The target is the heme biosynthesis protein HemY from Tissierellia bacterium.

Target sequence: MLINTTKETVDEIKKVIEEYPEEGSCVRIFLAGMGCSGPAFGLALDERGEKDLYYESEGQGFVMESSFYEEYGDFNIEYADGGYIVRPVNAPAAFNGCASCAGGCN

Starting binder sequence: NGLLSFMEQFARVLGLGSQREWREFQRRMLEEMERNMERFAREDPELFRQFMRRFFRFFAINIKDPELKRKFRRVRARYRRLMREFAQ

Here is the predicted structure of the unmutated complex.
Amino acid sequence: MLINTTKETVDEIKKVIEEYPEEGSCVRIFLAGMGCSGPAFGLALDERGEKDLYYESEGQGFVMESSFYEEYGDFNIEYADGGYIVRPVNAPAAFNGCASCAGGCN
Amino acid sequence: NGLLSFMEQFARVLGLGSQREWREFQRRMLEEMERNMERFAREDPELFRQFMRRFFRFFAINIKDPELKRKFRRVRARYRRLMREFAQ
Repeated sequence: MLINTTKETVDEIKKVIEEYPEEGSCVRIFLAGMGCSGPAFGLALDERGEKDLYYESEGQGFVMESSFYEEYGDFNIEYADGGYIVRPVNAPAAFNGCASCAGGCN
Repeated sequence: NGLLSFMEQFARVLGLGSQREWREFQRRMLEEMERNMERFAREDPELFRQFMRRFFRFFAINIKDPELKRKFRRVRARYRRLMREFAQ
């Protein structure tokens, strides 16, 4: 499992974790919804569970369920304009994520 | 209007499409939690505790609006005080 990030993105995540250390030390990637353009993905704070794969990028841990990874593969995560863009590396060109939450039907 | 209804509304975040809809959702959930927290906690304390863990974990990383961040911090601080009272 690989999670492609940037230092800028991880620095923003670390600020959140430092402010709320009791909420979790990892970032979970999950299916946020299904839109007309396909699946939309989001982020949440969490801890690694038994069914999770783990990857560390720029000193920040990321988790996702192994079955989720089998379906969607590796991810790109970028912090932009006050939000996170979460997108599979091997997604069809029609996938357009925004701010860690679903893009709607358009 | 109880805890289960609020949990169902929160789960619908997965269908939101625009940044405006997203901000309005965040504001609504935070304001409703702020108004109803003690009632939700009394209805089912264990379910409420499990739900609020997910609620805070999601919002901690996803709120970017400074006003909404202040509301989030206030809601979280109030929740932590309330749960200490239940633990006594």

Every structure here is computed, and every verdict on binding is a prediction drawn from a modeled interface, not a measurement.

The first variant changes the binder's phenylalanine 56 to asparagine, phenylalanine 58 to isoleucine and lysine 64 to glutamine. The model expects binding to rise. Position 56 only grazes the target's Glu23 before and after, and Ile58, on the binder's third helix, rests against the target's Phe30 as the old ring did. In the following loop, Gln64 gives up contact with the target's Tyr84 but forms a hydrogen bond to Tyr79. That bond may help, though the mutations cannot be credited separately. This variant becomes the parent sequence.

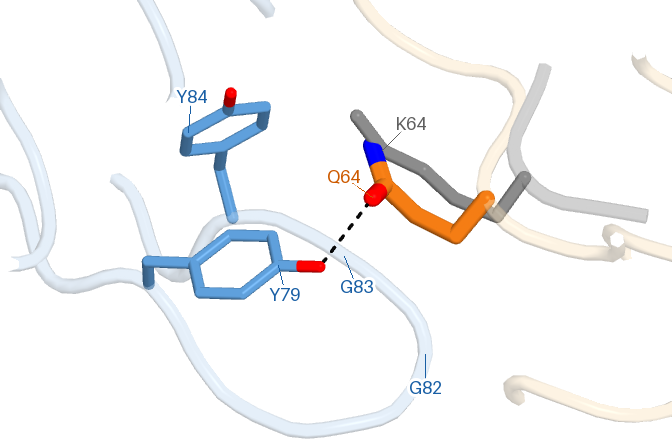
Lysine 64 to glutamine near the target's Tyr79 and Tyr84, with the old side chain in gray, the new one in orange and target residues in blue. Dashes in these pictures mark polar contacts in a single prediction; the description keeps to bonds found in a majority of the models.

For glutamine 19 to tyrosine, arginine 20 to glutamate, tryptophan 22 to proline and phenylalanine 86 to leucine, predicted binding is higher. None of the new side chains keeps in steady touch with the target. Elsewhere, the binder's Arg80 now lies against the target's Glu22, but the contacts offer little explanation. All four mutations join the parent sequence.

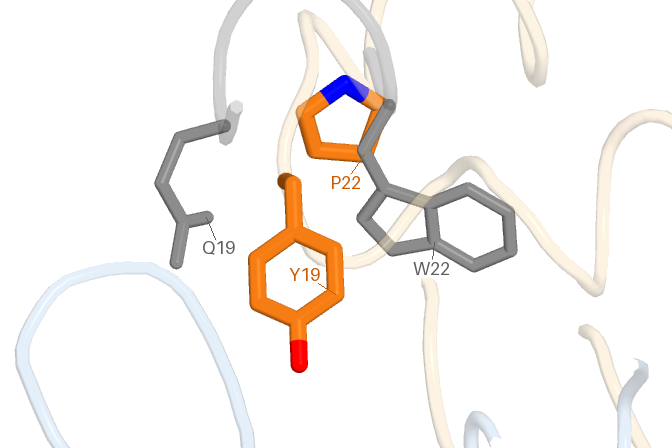
Glutamine 19 to tyrosine and tryptophan 22 to proline, with the old binder overlaid on the new pose and no target residue close enough to draw.

Proline 45 to leucine, asparagine 56 to leucine, glutamine 64 to lysine and arginine 73 to glutamine are predicted to be a wash. Lys64 trades the hydrogen bond to the target's Tyr79 for one to Tyr84 and a salt bridge with Glu12. Gln73 hydrogen-bonds to the target's Glu19 and Tyr20, while the binder's Lys69 takes over the salt bridge to Glu19. Positions 45 and 56 stay peripheral. These exchanges may roughly cancel, and the parent sequence stays.

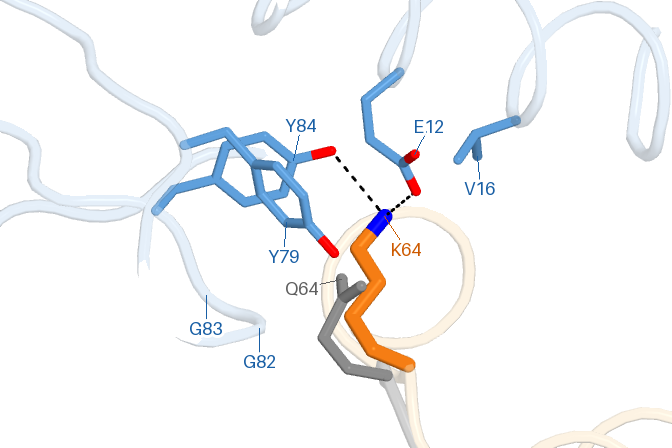
Glutamine 64 to lysine, with the target's Glu12, Tyr79 and Tyr84.

With isoleucine 58 to valine, alanine 60 to glutamate and arginine 80 to isoleucine, the binder is modeled as far looser than the parent sequence. No reliable pose emerges. In the parent, Ala60 nestles against the target's Tyr20 and Leu45, a mostly nonpolar spot where a charge would plausibly be costly. Isoleucine also cannot reproduce Arg80's salt bridge with the target's Glu22.

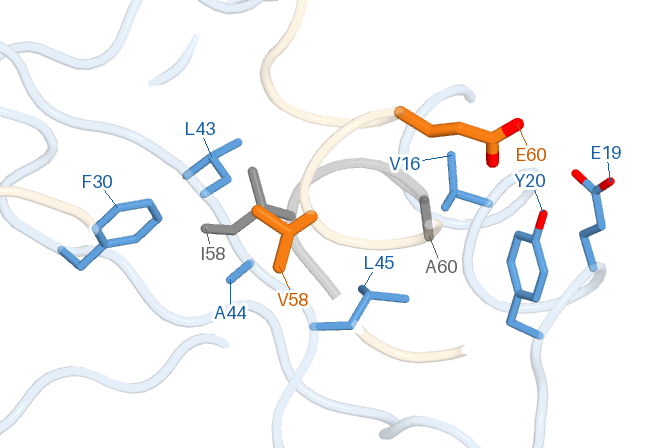
Alanine 60 to glutamate and isoleucine 58 to valine, with the target's Tyr20, Phe30 and Leu45.

The complex bearing glutamine 9 to leucine, glycine 15 to alanine, serine 18 to glycine and arginine 42 to glycine is predicted to be about as tight as the parent's. Ala15, on the first helix, settles against the target's Gly33, which the glycine only brushed. The other positions have no lasting contact, which may explain the tolerance. The parent sequence is kept.

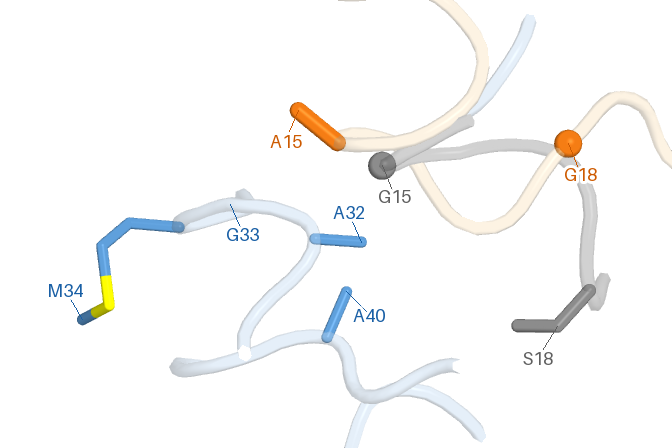
Glycine 15 to alanine and serine 18 to glycine, near the target's Ala32, Gly33 and Met34.

For arginine 57 to phenylalanine, glutamine 64 to glutamate and phenylalanine 72 to serine, the model expects binding to fall sharply. It cannot place the binder with confidence. The parent's Arg57 forms a salt bridge with the target's Asp46 and hydrogen-bonds to the backbone of Glu23, and a phenyl ring can do neither. Serine, meanwhile, lacks the surface that Phe72 lays against the target's Tyr20.

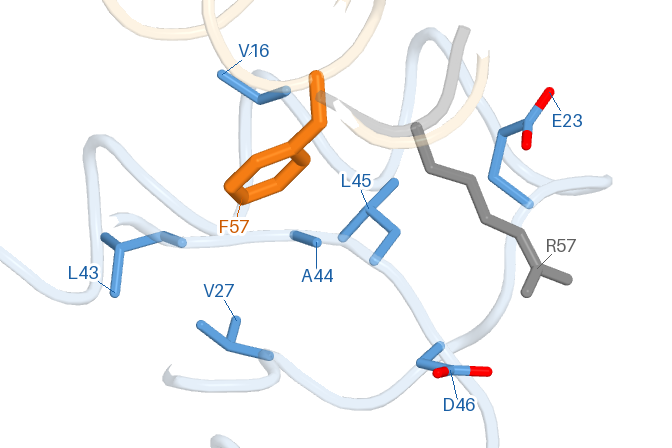
Arginine 57 to phenylalanine, with the target's Glu23, Leu45 and Asp46.

For alanine 11 to methionine, isoleucine 58 to glycine, asparagine 62 to tyrosine and arginine 73 to tyrosine, predicted binding is much lower. With no dependable pose, only the parent offers clues. Glycine leaves no side chain to meet the target's Phe30 and tends to destabilize helices. Tyrosine is also a bulky substitute for Asn62, whose small amide hydrogen-bonds to the backbone of the target's Leu43.

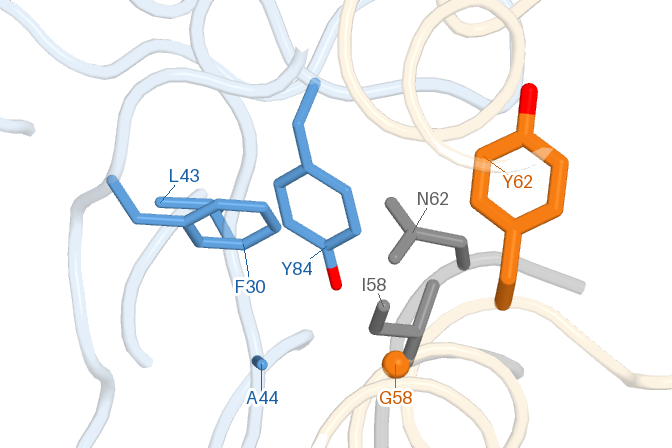
Asparagine 62 to tyrosine and isoleucine 58 to glycine, with the target's Phe30 and Leu43.

Glycine 15 to lysine, isoleucine 61 to tyrosine and arginine 80 to threonine bring a large predicted impairment. Ile61 sits among the target's Val27, Leu43, Ala44, Leu45 and Tyr84. Tyr61 keeps these neighbors, reaches Ile13 and Val16, and hydrogen-bonds to the backbone of Ile13. However, the binder's Gln64 loses its hydrogen bond, and Thr80 loses the target's Glu22. The ring may be too large for this hydrophobic pocket, despite its extra contacts.

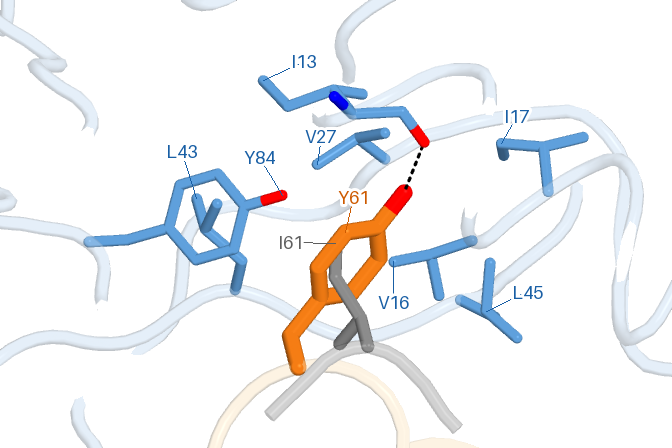
Isoleucine 61 to tyrosine, among the target's Ile13, Val16, Val27, Leu43, Leu45 and Tyr84.

Glycine 15 to tyrosine, arginine 57 to methionine, alanine 60 to phenylalanine and asparagine 62 to leucine leave the binder looking far looser than the parent sequence in the model. The pose is unresolved. Methionine and leucine cannot make the polar side-chain bonds of Arg57 and Asn62, and rings in place of Gly15 and Ala60 may crowd the interface.

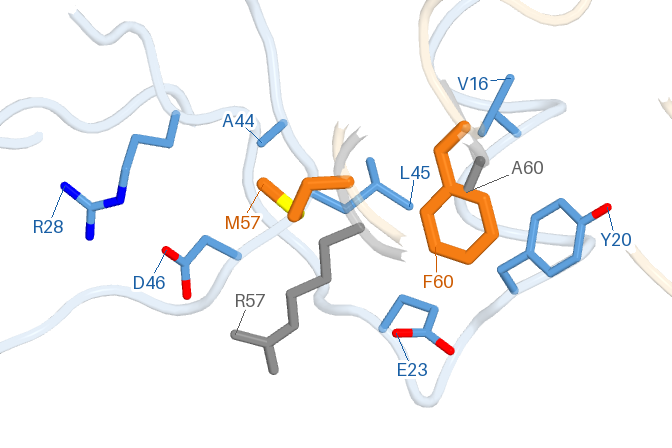
Arginine 57 to methionine and alanine 60 to phenylalanine, overlaid on the parent's pose near the target's Tyr20, Leu45 and Asp46.

The complex carrying leucine 14 to alanine, leucine 16 to tyrosine and phenylalanine 72 to isoleucine is expected to be much looser than the parent's. Tyr16 finds new contacts with the target's Ala32, Ala40 and Phe41, while Ala14 loses a faint touch on Ala32. On the fourth helix, Ile72 hardly reaches the target's Tyr20, and Arg76 and Arg80 lose some packing against the target's glutamates. Those losses may outweigh the gain.

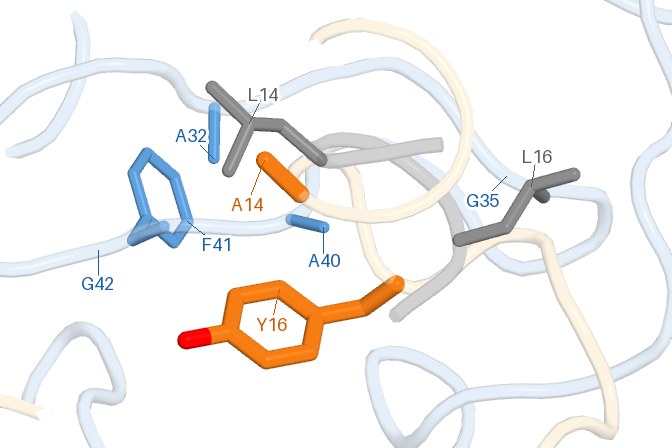
Leucine 16 to tyrosine and leucine 14 to alanine, with the target's Ala32, Ala40 and Phe41.

For arginine 54 to glutamate, asparagine 56 to phenylalanine, isoleucine 58 to phenylalanine and glutamine 64 to lysine, the model expects binding to fall. This undoes the first variant's mutations, and the hydrogen bond to the target's Tyr79 disappears. Phe58 still meets the target's Phe30, which Glu54 no longer grazes. Lys64 was tolerated earlier, when it found a salt bridge with the target's Glu12 that is absent here, so its effect may depend on context.

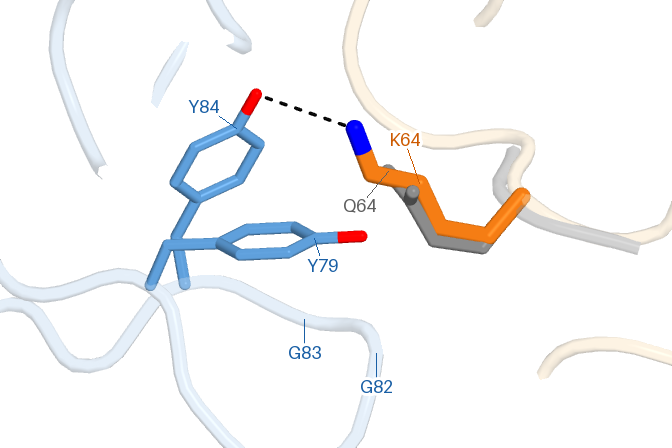
Glutamine 64 to lysine, with the target's Tyr79 and Tyr84.

For leucine 16 to methionine, arginine 53 to lysine and phenylalanine 72 to isoleucine, computed binding is far lower. The first two are conservative swaps with little or no target contact. Ile72 again only skims the target's Tyr20. Although it is never tested alone, the repeat suggests that a flat aromatic ring suits this tyrosine better than a short, branched side chain.

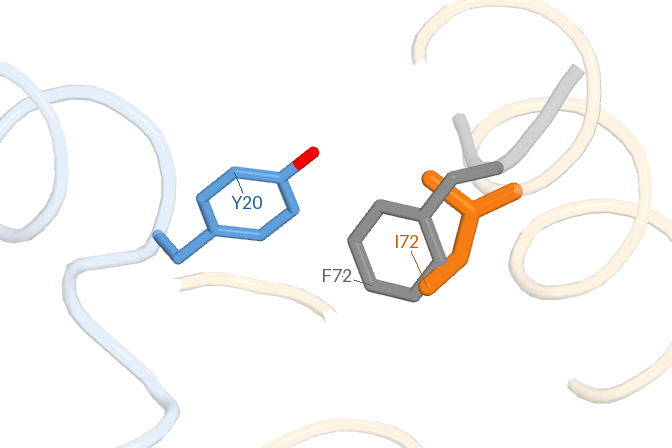
Phenylalanine 72 to isoleucine, beside the target's Tyr20.

Leucine 16 to isoleucine, arginine 57 to alanine, isoleucine 58 to tyrosine and arginine 76 to valine add up to a severe predicted setback. The binder shifts on the target. Ala57 retains the backbone hydrogen bond to the target's Leu45 but loses Glu23 and Asp46, and Tyr58 leaves Phe30. Val76 still touches the target's Tyr20 but cannot form Arg76's salt bridges to Glu22 and Glu23. This acidic surface seems to need its positive partners.

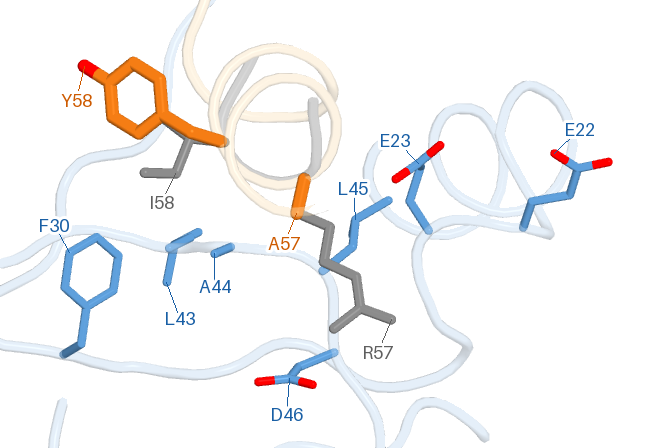
Arginine 57 to alanine and isoleucine 58 to tyrosine, with the target's Glu23, Phe30, Leu45 and Asp46.

With arginine 54 to serine, glutamine 64 to aspartate, phenylalanine 72 to arginine and arginine 76 to methionine, the model rates the binder far looser than the parent sequence. The pose moves here too. Asp64 still hydrogen-bonds to the target's Tyr79, and Arg72 lies against Tyr20, but Met76 has no stable contact. Losing the salt bridges at 76 is a plausible cause, and keeping the bond to Tyr79 is evidently not enough.

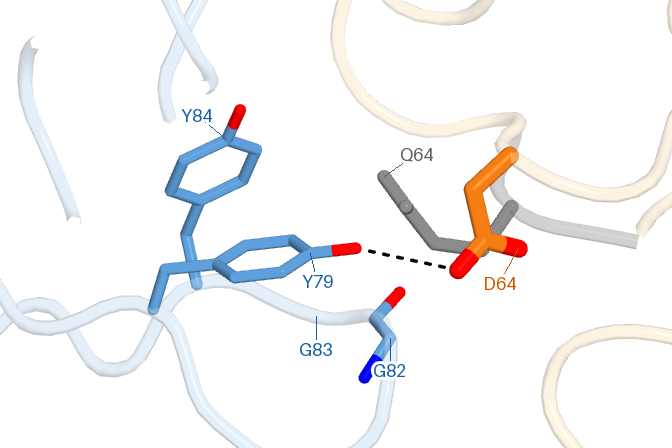
Glutamine 64 to aspartate, with the target's Tyr79, Gly82, Gly83 and Tyr84.

The complex bearing arginine 57 to phenylalanine, isoleucine 58 to phenylalanine, alanine 60 to threonine and glutamine 64 to tryptophan is predicted to be much looser than the parent's. No trustworthy pose is found. Phe58 was present in the starting binder, so suspicion falls more on the missing charge at 57 and the added bulk at 60 and 64.

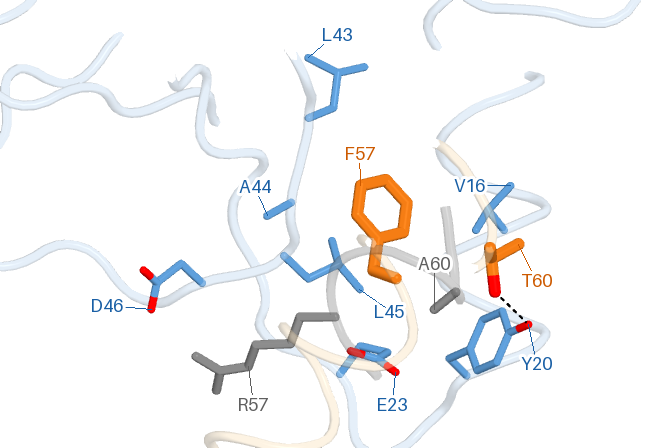
Arginine 57 to phenylalanine and alanine 60 to threonine, with the target's Tyr20, Glu23, Leu45 and Asp46.

For leucine 14 to alanine, phenylalanine 72 to glutamine, arginine 73 to glutamate and arginine 76 to tyrosine, the model expects binding to drop steeply. Gln72 and Tyr76 hydrogen-bond to the target's Tyr20 and Glu23, respectively, but the salt bridges from 73 and 76 are gone, and the binder's Ile58 slips off the target's Phe30. Glu73 now sits close to the target's Glu19, probably replacing attraction with repulsion.

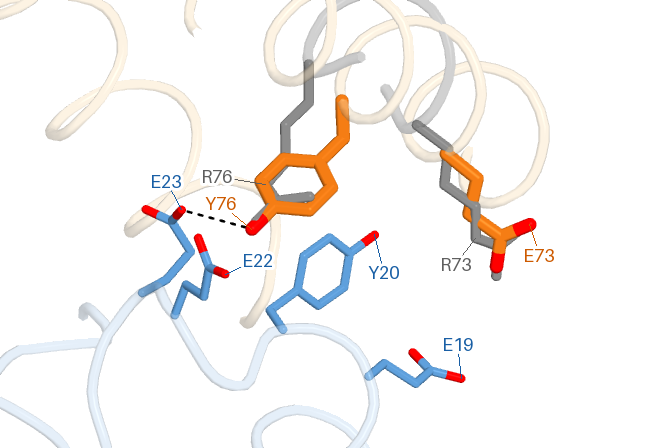
Arginine 76 to tyrosine and arginine 73 to glutamate, with the target's Glu19, Tyr20, Glu22 and Glu23.

For leucine 14 to valine, alanine 60 to isoleucine and arginine 76 to lysine, predicted binding is much lower. Val14 stays marginal. Lys76 preserves the salt bridges to the target's Glu22 and Glu23, though it no longer packs against Glu23. Ile60 extends its contacts to the target's Val16 and Glu23. The contacts show no clear cause, but position 60 may have little spare room, or 76 may need arginine's shape as well as its charge.

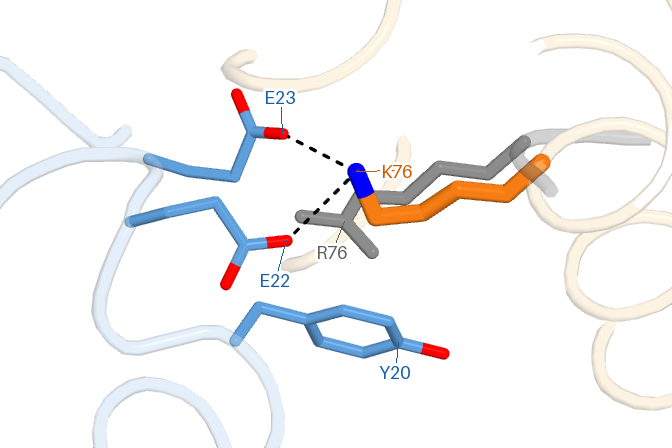
Arginine 76 to lysine, with the target's Tyr20, Glu22 and Glu23.

Leucine 16 to alanine, isoleucine 58 to tyrosine, arginine 76 to phenylalanine and arginine 80 to methionine amount to a major predicted impairment. Tyr58 again misses the target's Phe30. Phe76 lies against the target's Tyr20, Glu22 and Glu23 without balancing the glutamates' charge, and Met80 loses Glu22. Nonpolar packing appears to be a poor substitute for these salt bridges.

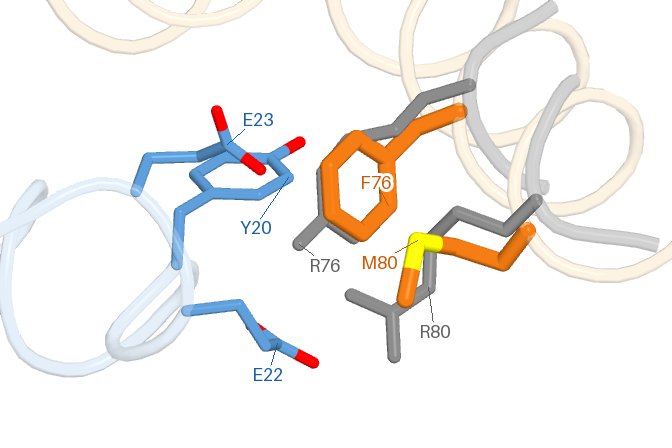
Arginine 76 to phenylalanine and arginine 80 to methionine, with the target's Tyr20, Glu22 and Glu23.

The best design is the second variant, which keeps the first variant's mutations. It has a confidently modeled interface and is predicted to bind better than the starting binder.

Final binder sequence: NGLLSFMEQFARVLGLGSYEEPREFQRRMLEEMERNMERFAREDPELFRQFMRRFNRIFAINIQDPELKRKFRRVRARYRRLMRELAQ

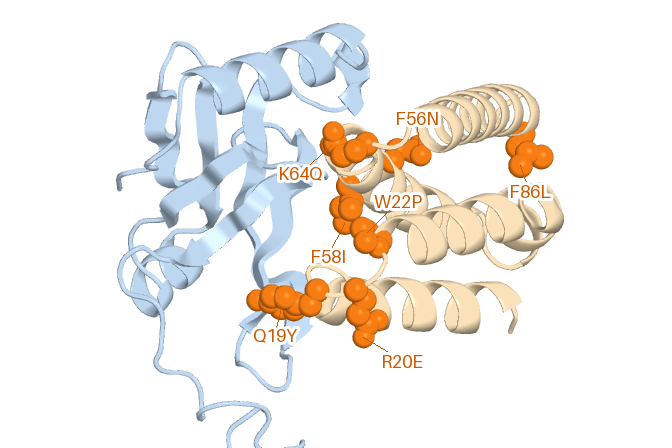
The final complex, with the target in pale blue, the binder in pale orange and side chains that differ from the start as orange spheres.

Since the mutations always come in groups, the lessons for single positions are inferences. The predictions favor a snug nonpolar core on the binder's third helix: Ile61 in the pocket around the target's Val27, Leu43, Leu45 and Tyr84, a small Ala60 against Tyr20 and Leu45, and Ile58 against Phe30. On the fourth helix, they favor the aromatic Phe72 against the target's Tyr20.

Around that core, they favor arginine at 57, 76 and 80, facing the target's Asp46, Glu23 and Glu22. The binder's Asn62 supplies a hydrogen bond to the backbone of the target's Leu43, and Gln64 supplies one to Tyr79. Arg73 pairs with the target's Glu19, though glutamine at 73 and lysine at 64 are tolerated together in one variant. The predictions argue against larger side chains at 60 and 61, tyrosine or glycine at 58, negative charge facing the target's glutamates, and giving up the arginines' salt bridges for extra packing.